The target is the death domain-containing protein CRADD-like from Haliotis.

Target sequence: MSSDGAGASEDTGSHSQEQEEACFPAWFRRSVPENRQRQKLTQKSLMMLVPFIGGNWEFVAMELDITAAQVEKFKKANPGSPDSQMMNVFLKWLQARGSEATLEAFVRVLWKCNNLCTVDWDGIEKILINGNNMD

Starting binder: QEDFRDVLNAAFRLFRRAFAQVFRANRRNRRRRRRRGRREFRRNVRNVLRIMAKLLRQVLREYRAHLRRRRRRRRQ

In silico complex, binder last:
Amino acid sequence: MSSDGAGASEDTGSHSQEQEEACFPAWFRRSVPENRQRQKLTQKSLMMLVPFIGGNWEFVAMELDITAAQVEKFKKANPGSPDSQMMNVFLKWLQARGSEATLEAFVRVLWKCNNLCTVDWDGIEKILINGNNMD
Amino acid sequence: QEDFRDVLNAAFRLFRRAFAQVFRANRRNRRRRRRRGRREFRRNVRNVLRIMAKLLRQVLREYRAHLRRRRRRRRQ
């Protein structure tokens, strides 16, 4: 009767892994170094990723909390150039969020939009895993 | 000053395009397998509706600002 401590509590942390995998492509957490996941996304990295984002990309902007008015402004300023439109919109996000605009944050939003917009994940995976160009 | 009209028109275009994509994906899921298709469809519809709610709030803010400005001008 000397141990009052049945106070060892056990967490059920194993359920969190499936929720994390639902938030990201399977390869992202496994194959991209954690320090790169948490790095602020650079303009150069955005330029390399934007070609792989296609139809309905405006949903990505909405999930990044860029207003529809700002999106329409950039579409009018850059007619016929979706890549330029996306670059300008996503640069607004980089500026607005500062250090919180990380690679992880961007990929999380892209994955959330995966069924709503066209994303070439094979191209994105290649860029991010071969990472030397990202720096 | 037609910013709210531009935002509303953009919202309808996105809404129409997003649901078209969601229904196409659901049709594909039904043809191959149905195990997770209904959950995925519901999640996609919920995501579209959530984004539409964001857009509607933006339109309403712009509209209220427009009306407040018109009221002040009309009172002169």
């Amino acid at each position: 009767m000397s141990s009052d401590g049945a106070g060892a509590s056990e967490d059920t942390g194993s359920h969190s892994q499936e929720q994390e995998e639902a938030c990201f492509p399977a390869w992202f957490r496994r194959s991209v170094p954690e320090n790169r996941q948490r790095q602020k996304l650079t303009q150069k990295s955005l330029m390399m990723l934007v070609p792989f984002i296609g139809g309905n990309w405006e949903f990505v902007a909405m999930e990044l909390d860029i207003t529809a008015a700002q999106v329409e402004k950039f579409k009018k300023a850059n007619p016929g150039s979706p890549d330029s439109q996306m670059m300008n919109v996503f640069l607004k996000w980089l500026q607005a969020r500062g250090s919180e605009a990380t690679l992880e944050a961007f990929v999380r939003v892209l994955w959330k939009c995966n069924n709503l917009c066209t994303v070439d994940w094979d191209g994105i995976e290649k860029i991010l895993i071969n990472g030397n160009n990202m720096d | 000053q037609e910013d709210f009209r531009d935002v509303l028109n953009a919202a309808f275009r996105l809404f129409r395009r997003a649901f078209a994509q969601v229904f196409r994906a659901n049709r594909r899921n039904r043809r191959r397998r149905r195990r997770r298709g209904r959950r995925e469809f519901r999640r996609n519809v919920r995501n579209v509706l959530r984004i539409m709610a964001k857009l509607l709030r933006q339109v309403l803010r712009e509209y209220r600002a427009h009306l407040r400005r018109r009221r002040r001008r009309r009172r002169q």

All structures and binding effects here are model predictions, and experiments might show something different.

## Mutant 1

What do Ala18Gln and Glu40Ser do to the starting binder?

They bring a large predicted loss. In the parent sequence, Ala18 on the first helix rests against the target's Phe59, and Glu40 on the second hydrogen-bonds to its Asn115. The mutant cannot be placed reliably, but a polar glutamine may be a poor neighbor for that aromatic ring.

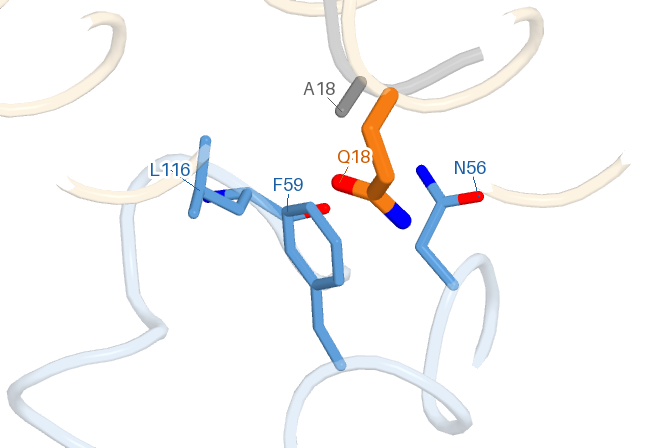
Ala18Gln near the target's Asn56, Phe59 and Leu116, with the old side chain gray, the new one orange and target residues blue. Here and below, any dashes link polar atoms that lie close in one sampled model; the text follows the consensus of the predictions, so the two can differ.

## Mutant 2

How does the binder fare with Glu40Val and Ile51Thr?

Computed binding goes down. Valine cannot keep Glu40's side-chain hydrogen bond, and threonine is smaller and more polar than Ile51, which lies against the target's Phe59, Met62 and Glu63. Either change could matter, and no dependable pose shows which.

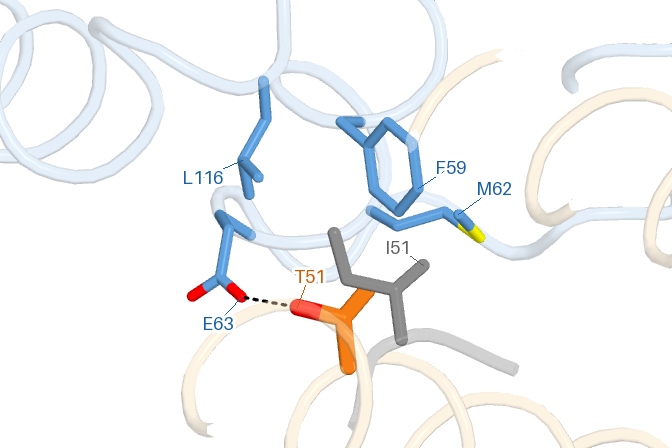
Ile51Thr beside the target's Phe59, Met62, Glu63 and Leu116.

## Mutant 3

What follows from Arg43Ile and Gln58His?

The pair is predicted to destabilize the complex greatly. The binder's Arg43 only grazes the target's Asn115, whereas its Gln58 touches Thr67 and hydrogen-bonds to the Ala68 backbone. A rigid ring may fit there less well than a flexible chain, though the mutant's placement is uncertain.

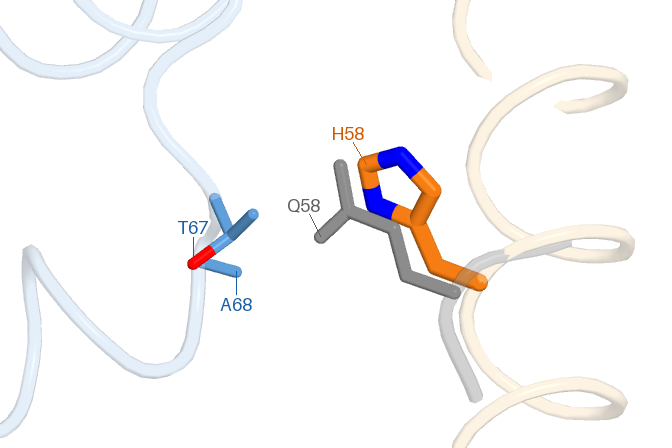
Gln58His by the target's Thr67 and Ala68, with the mutant laid onto the parent's pose.

## Mutant 4

Do Asp6Tyr, Leu14Tyr, Arg17Ser and Arg50Lys help or hurt?

The result is a predicted loss. The binder's Tyr14 adds contact with the target's Met62 and a hydrogen bond to Glu72, and Ser17 still bonds to Asn56. However, positions 6, 17 and 50 give up their salt bridges to the target's Lys76, Glu58 and Glu63, respectively, even though Lys50 remains positive. The lost charge pairs probably outweigh the added packing.

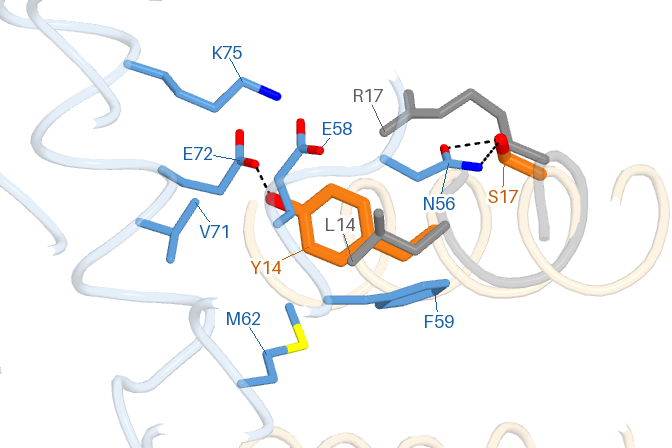
Leu14Tyr and Arg17Ser among the target's Asn56, Glu58, Phe59, Met62 and Glu72.

## Mutant 5

What happens with Asp6Tyr, Leu14Phe, Asn44Ser and Ile51Lys?

Computed binding falls sharply, and no trustworthy pose emerges. The parent's Asn44 hydrogen-bonds to the target's Asn115, and its Leu14 and Ile51 both touch Phe59. Putting a charged lysine against this oily patch is a plausible cause, although the other mutations may contribute.

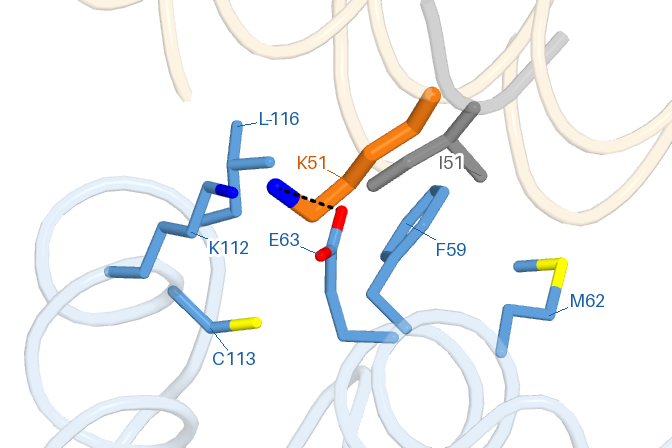
Ile51Lys near the target's Phe59, Met62, Glu63 and Leu116.

## Mutant 6

What is the effect of Asp6His, Leu14Tyr, Arg50Trp and Lys54Arg?

They are predicted to destabilize the complex. Histidine and tryptophan remove the charges that pair with the target's Lys76 and Glu63. Arginine keeps the charge of Lys54, but may not reproduce its bonds to the target's Asp65 and Met62 backbone. The new contacts cannot be read with confidence.

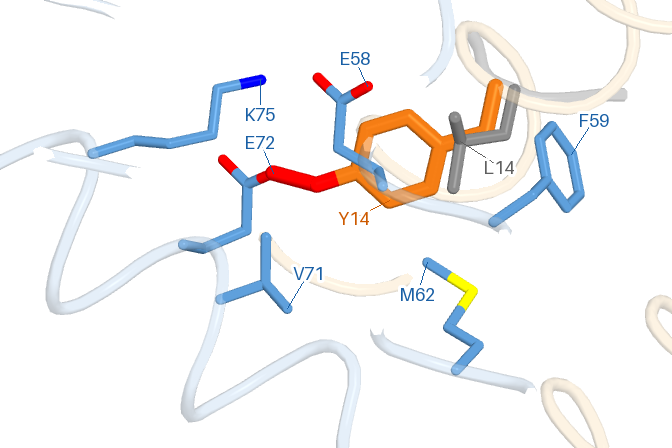
Leu14Tyr near the target's Glu58, Phe59, Met62 and Glu72.

## Mutant 7

Where do Asn44Pro and Gln58Ala lead?

They lead to a large predicted loss, with no settled binding position. Neither new side chain can make its predecessor's hydrogen bond, to the target's Asn115 or Ala68 backbone. Proline may also distort the binder's second helix, and alanine offers little surface to the target's Thr67.

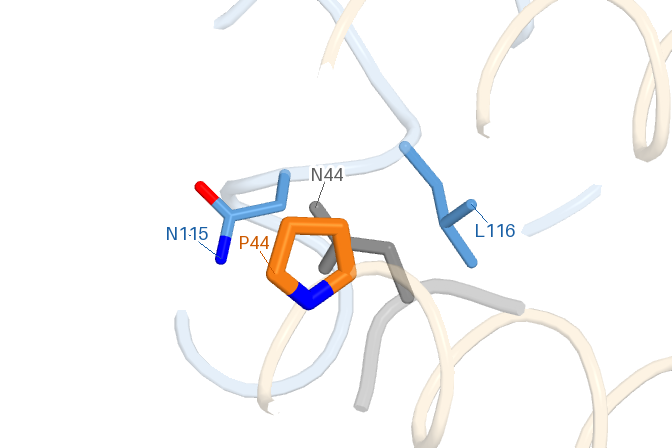
Asn44Pro beside the target's Asn115 and Leu116.

## Mutant 8

How do Asp6Glu, Arg50Glu and Ile51Leu compare with the parent sequence?

Computed binding decreases. The binder's Glu6 preserves the salt bridge to the target's Lys76, and Leu51 touches the same residues as isoleucine. Glu50, however, loses the bridge to the target's Glu63 and may be repelled by it, making this the likeliest cause.

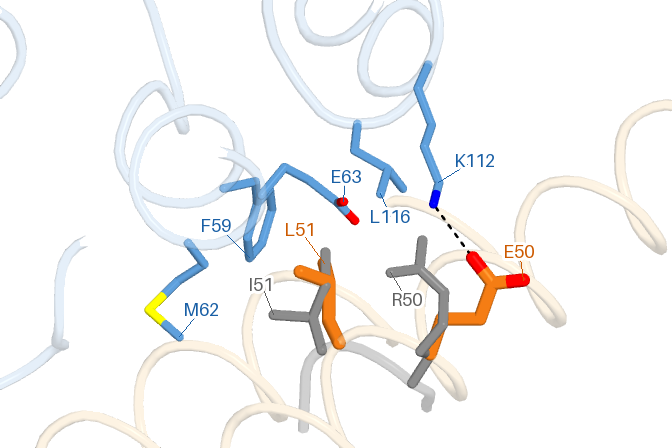
Ile51Leu and Arg50Glu facing the target's Phe59, Met62, Glu63 and Lys112.

## Mutant 9

What comes of Ala10Glu, Arg17Ala, Arg50Leu and Ile51Leu?

The outcome is a predicted loss. The binder sheds the arginines that pair with the target's Glu58 and Glu63, and gains an acid where Ala10 touches the target's Glu72. This acidic surface would seem to disfavor those changes, though the pose is too uncertain to confirm it.

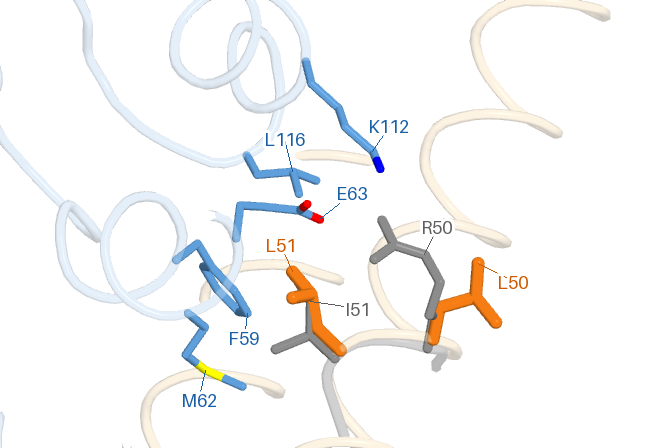
Ile51Leu and Arg50Leu near the target's Phe59, Met62, Glu63 and Lys112.

## Mutant 10

What do Ala18Leu and Ile51Leu do together?

Computed binding goes up, and this mutant becomes the parent sequence. Both leucines keep their predecessors' partners, including the target's Phe59, which the larger Leu18 may cover better than alanine. Nearby, the binder's Gln21 now touches Phe59 and Leu116, and Leu14 shifts from the target's Glu58 to Ala68. Asp6 loses its bridge to the target's Lys76, so that pair appears dispensable.

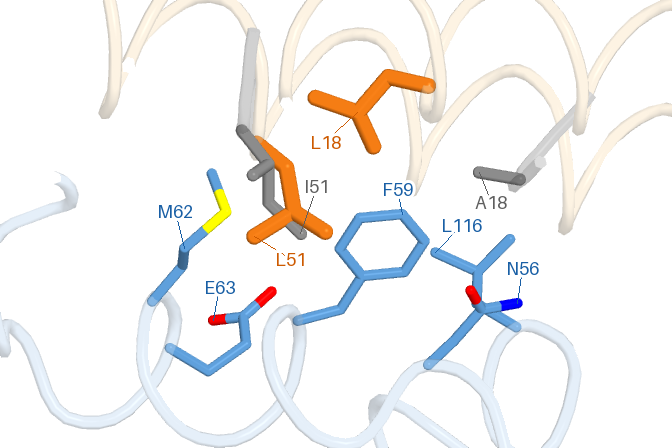
Ile51Leu and Ala18Leu around the target's Phe59, Met62, Glu63 and Leu116.

## Mutant 11

How does the new parent respond to Ala10Thr, Ala11Thr, Leu14Ile and Lys54Arg?

A large loss is predicted, and the binder has no reliable placement. The parent's Ala10 and Leu14 sit against the target's Ala68, while Ala11 makes no lasting contact. Threonine and isoleucine branch close to the backbone and may crowd or weaken this helix. Arg54 could also disturb the pairing with the target's Asp65.

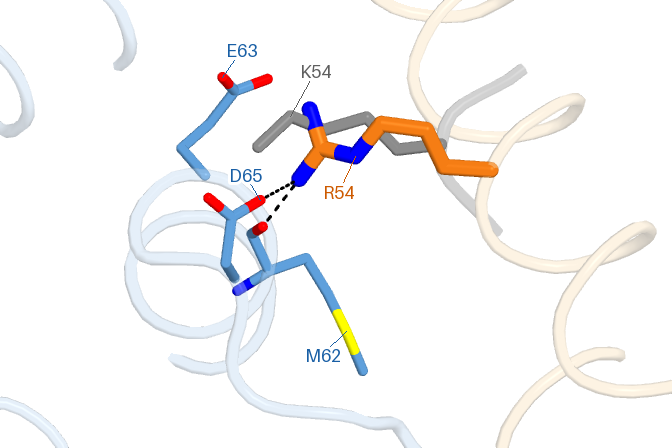
Lys54Arg beside the target's Met62, Glu63 and Asp65.

## Mutant 12

What is expected of Ala11Val, Gln21Asp and Glu40Arg?

Computed binding drops steeply. Val11 and Arg40 merely brush the target. The binder's Asp21 gains a hydrogen bond to the target's Asn56 but abandons Phe59 and Leu116, and Leu51 loses contact with Met62. A short, charged side chain probably suits this hydrophobic patch poorly.

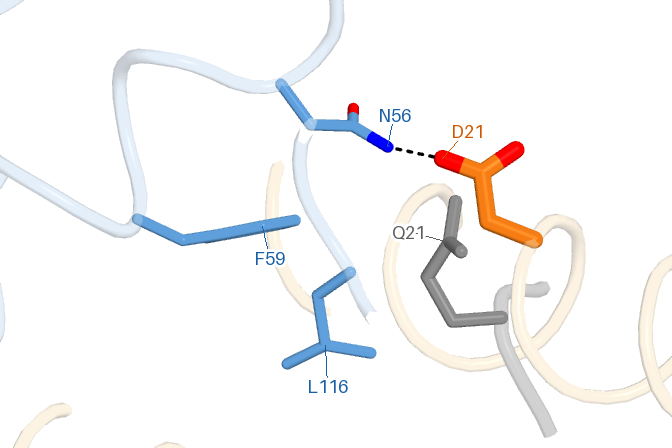
Gln21Asp near the target's Asn56, Phe59 and Leu116.

## Mutant 13

What changes with Phe12Leu, Asn44Ser and Asn47Val?

They are predicted to stabilize the complex, and all are carried forward. The binder's Val47 trades a hydrogen bond to the target's Lys112 backbone for packing against that residue, while still touching Leu116. Ser44 keeps the hydrogen bond to the target's Asn115, and position 12 stays off the interface. Nonpolar contact at 47 may explain the gain, but it is not tested alone.

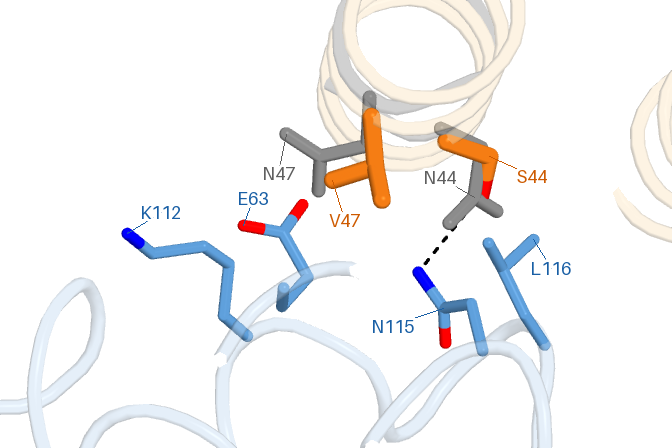
Asn47Val and Asn44Ser by the target's Lys112, Asn115 and Leu116, with the old binder laid onto the new pose.

## Mutant 14

What results from Gln21Val, Ala25Leu, Asn26Thr and Gln58Glu?

There is a predicted gain, making this the parent sequence. The binder's Glu58 hydrogen-bonds to the target's backbone at Ala69 as well as Ala68. These residues lie at the start of a helix, where free backbone NH groups generally welcome a negative charge. Val21 keeps contact with the target's Leu116 but leaves Phe59, Leu25 skims Asn115, and Thr26 has no steady partner. The binder's Arg24 also gains a bond to the Asn115 backbone as Arg28 loses one, so credit cannot go to a single mutation.

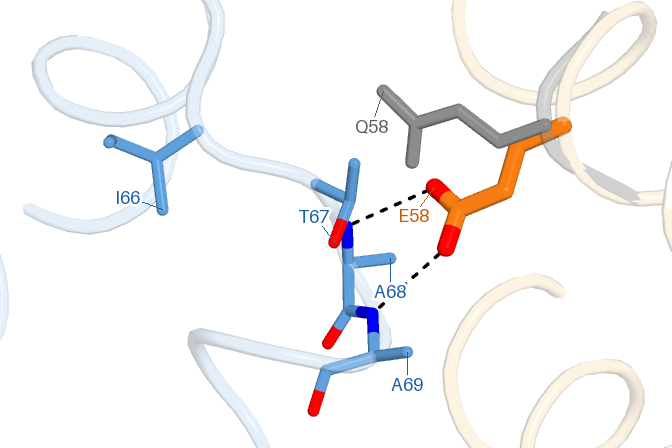
Gln58Glu beside the target's Ile66, Thr67, Ala68 and Ala69.

## Mutant 15

How do Arg39Asn, Lys54Gly and Glu58Tyr affect the complex?

They are predicted to destabilize it severely. Positions 39 and 54 lose their salt bridges to the target's Glu18 and Asp65, and glycine also forfeits the bond to the Met62 backbone. The binder's Tyr58 touches the target's Ala68 and Ala69 without hydrogen-bonding to them. These combined losses, perhaps with a helix loosened by glycine, likely account for the drop.

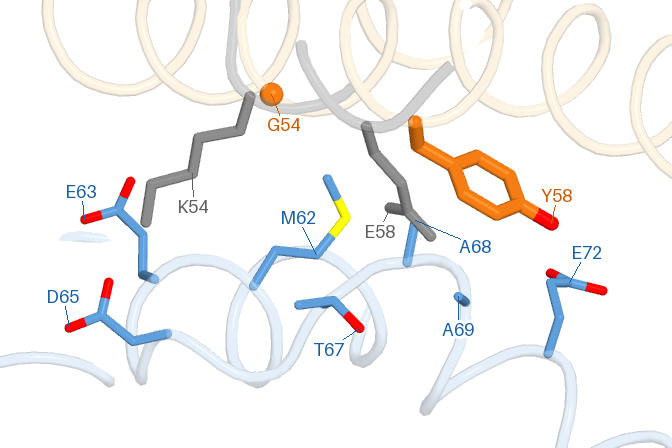
Glu58Tyr and Lys54Gly near the target's Met62, Asp65, Thr67, Ala68 and Ala69.

## Mutant 16

What do Arg13Val, Leu14Met and Glu58Leu bring?

Computed binding is about unchanged, and the parent sequence stays. The binder's Val13 loses the salt bridge to the target's Glu72, and Leu58 keeps its packing on Thr67 and Ala68 but not the backbone hydrogen bonds. Met14 moves from the target's Ala68 to its Glu58, Phe59 and Met62, which may offset those losses.

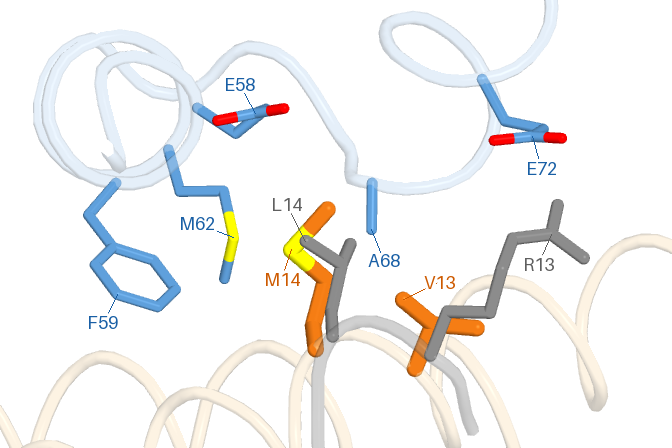
Leu14Met and Arg13Val among the target's Glu58, Phe59, Met62, Ala68 and Glu72.

## What the target favors

The best design is mutant 14, with a confidently modelled interface and far better predicted binding than the start. It carries Phe12Leu, Ala18Leu, Gln21Val, Ala25Leu, Asn26Thr, Asn44Ser, Asn47Val, Ile51Leu and Gln58Glu.

Final binder: QEDFRDVLNAALRLFRRLFAVVFRLTRRNRRRRRRRGRREFRRSVRVVLRLMAKLLREVLREYRAHLRRRRRRRRQ

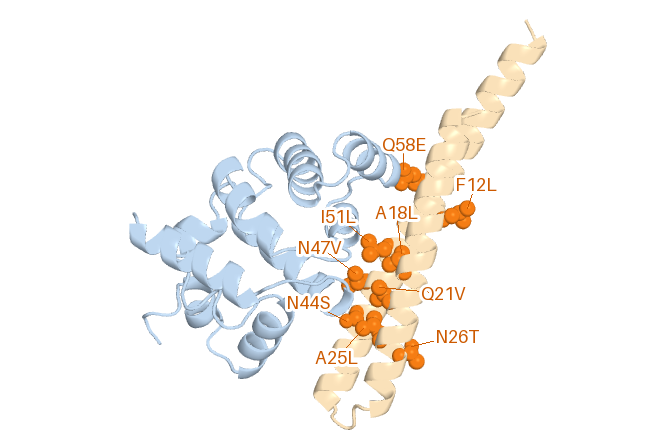
The final complex, with the target pale blue, the binder pale orange and the side chains that differ from the start as orange spheres.

The predictions favor aliphatic side chains over the target's hydrophobic patch: leucines at binder positions 18, 51 and 55 against Phe59 and Met62, and valines at 21, 47 and 48 against Leu116. Leucine or possibly methionine suits position 14.

Around this core, they favor the binder's Arg17, Arg39, Arg50 and Lys54, paired respectively with the target's Glu58, Glu18, Glu63 and Asp65. Position 44 takes a small hydrogen-bonding residue facing the target's Asn115. Glutamate at binder position 58 suits the backbone of the target's Ala68 and Ala69, although both it and Arg13 can be replaced at little net predicted cost alongside Met14.

Because mutations always come in groups, the warnings are inferences. The predictions disfavor polar or charged residues at binder positions 18 and 51, acids at 10, 21 and 50, aromatic rings at 14 and 58, and proline or glycine in the second helix. Even the charge-preserving swaps at 50 and 54 appear only in mutants with weaker computed binding.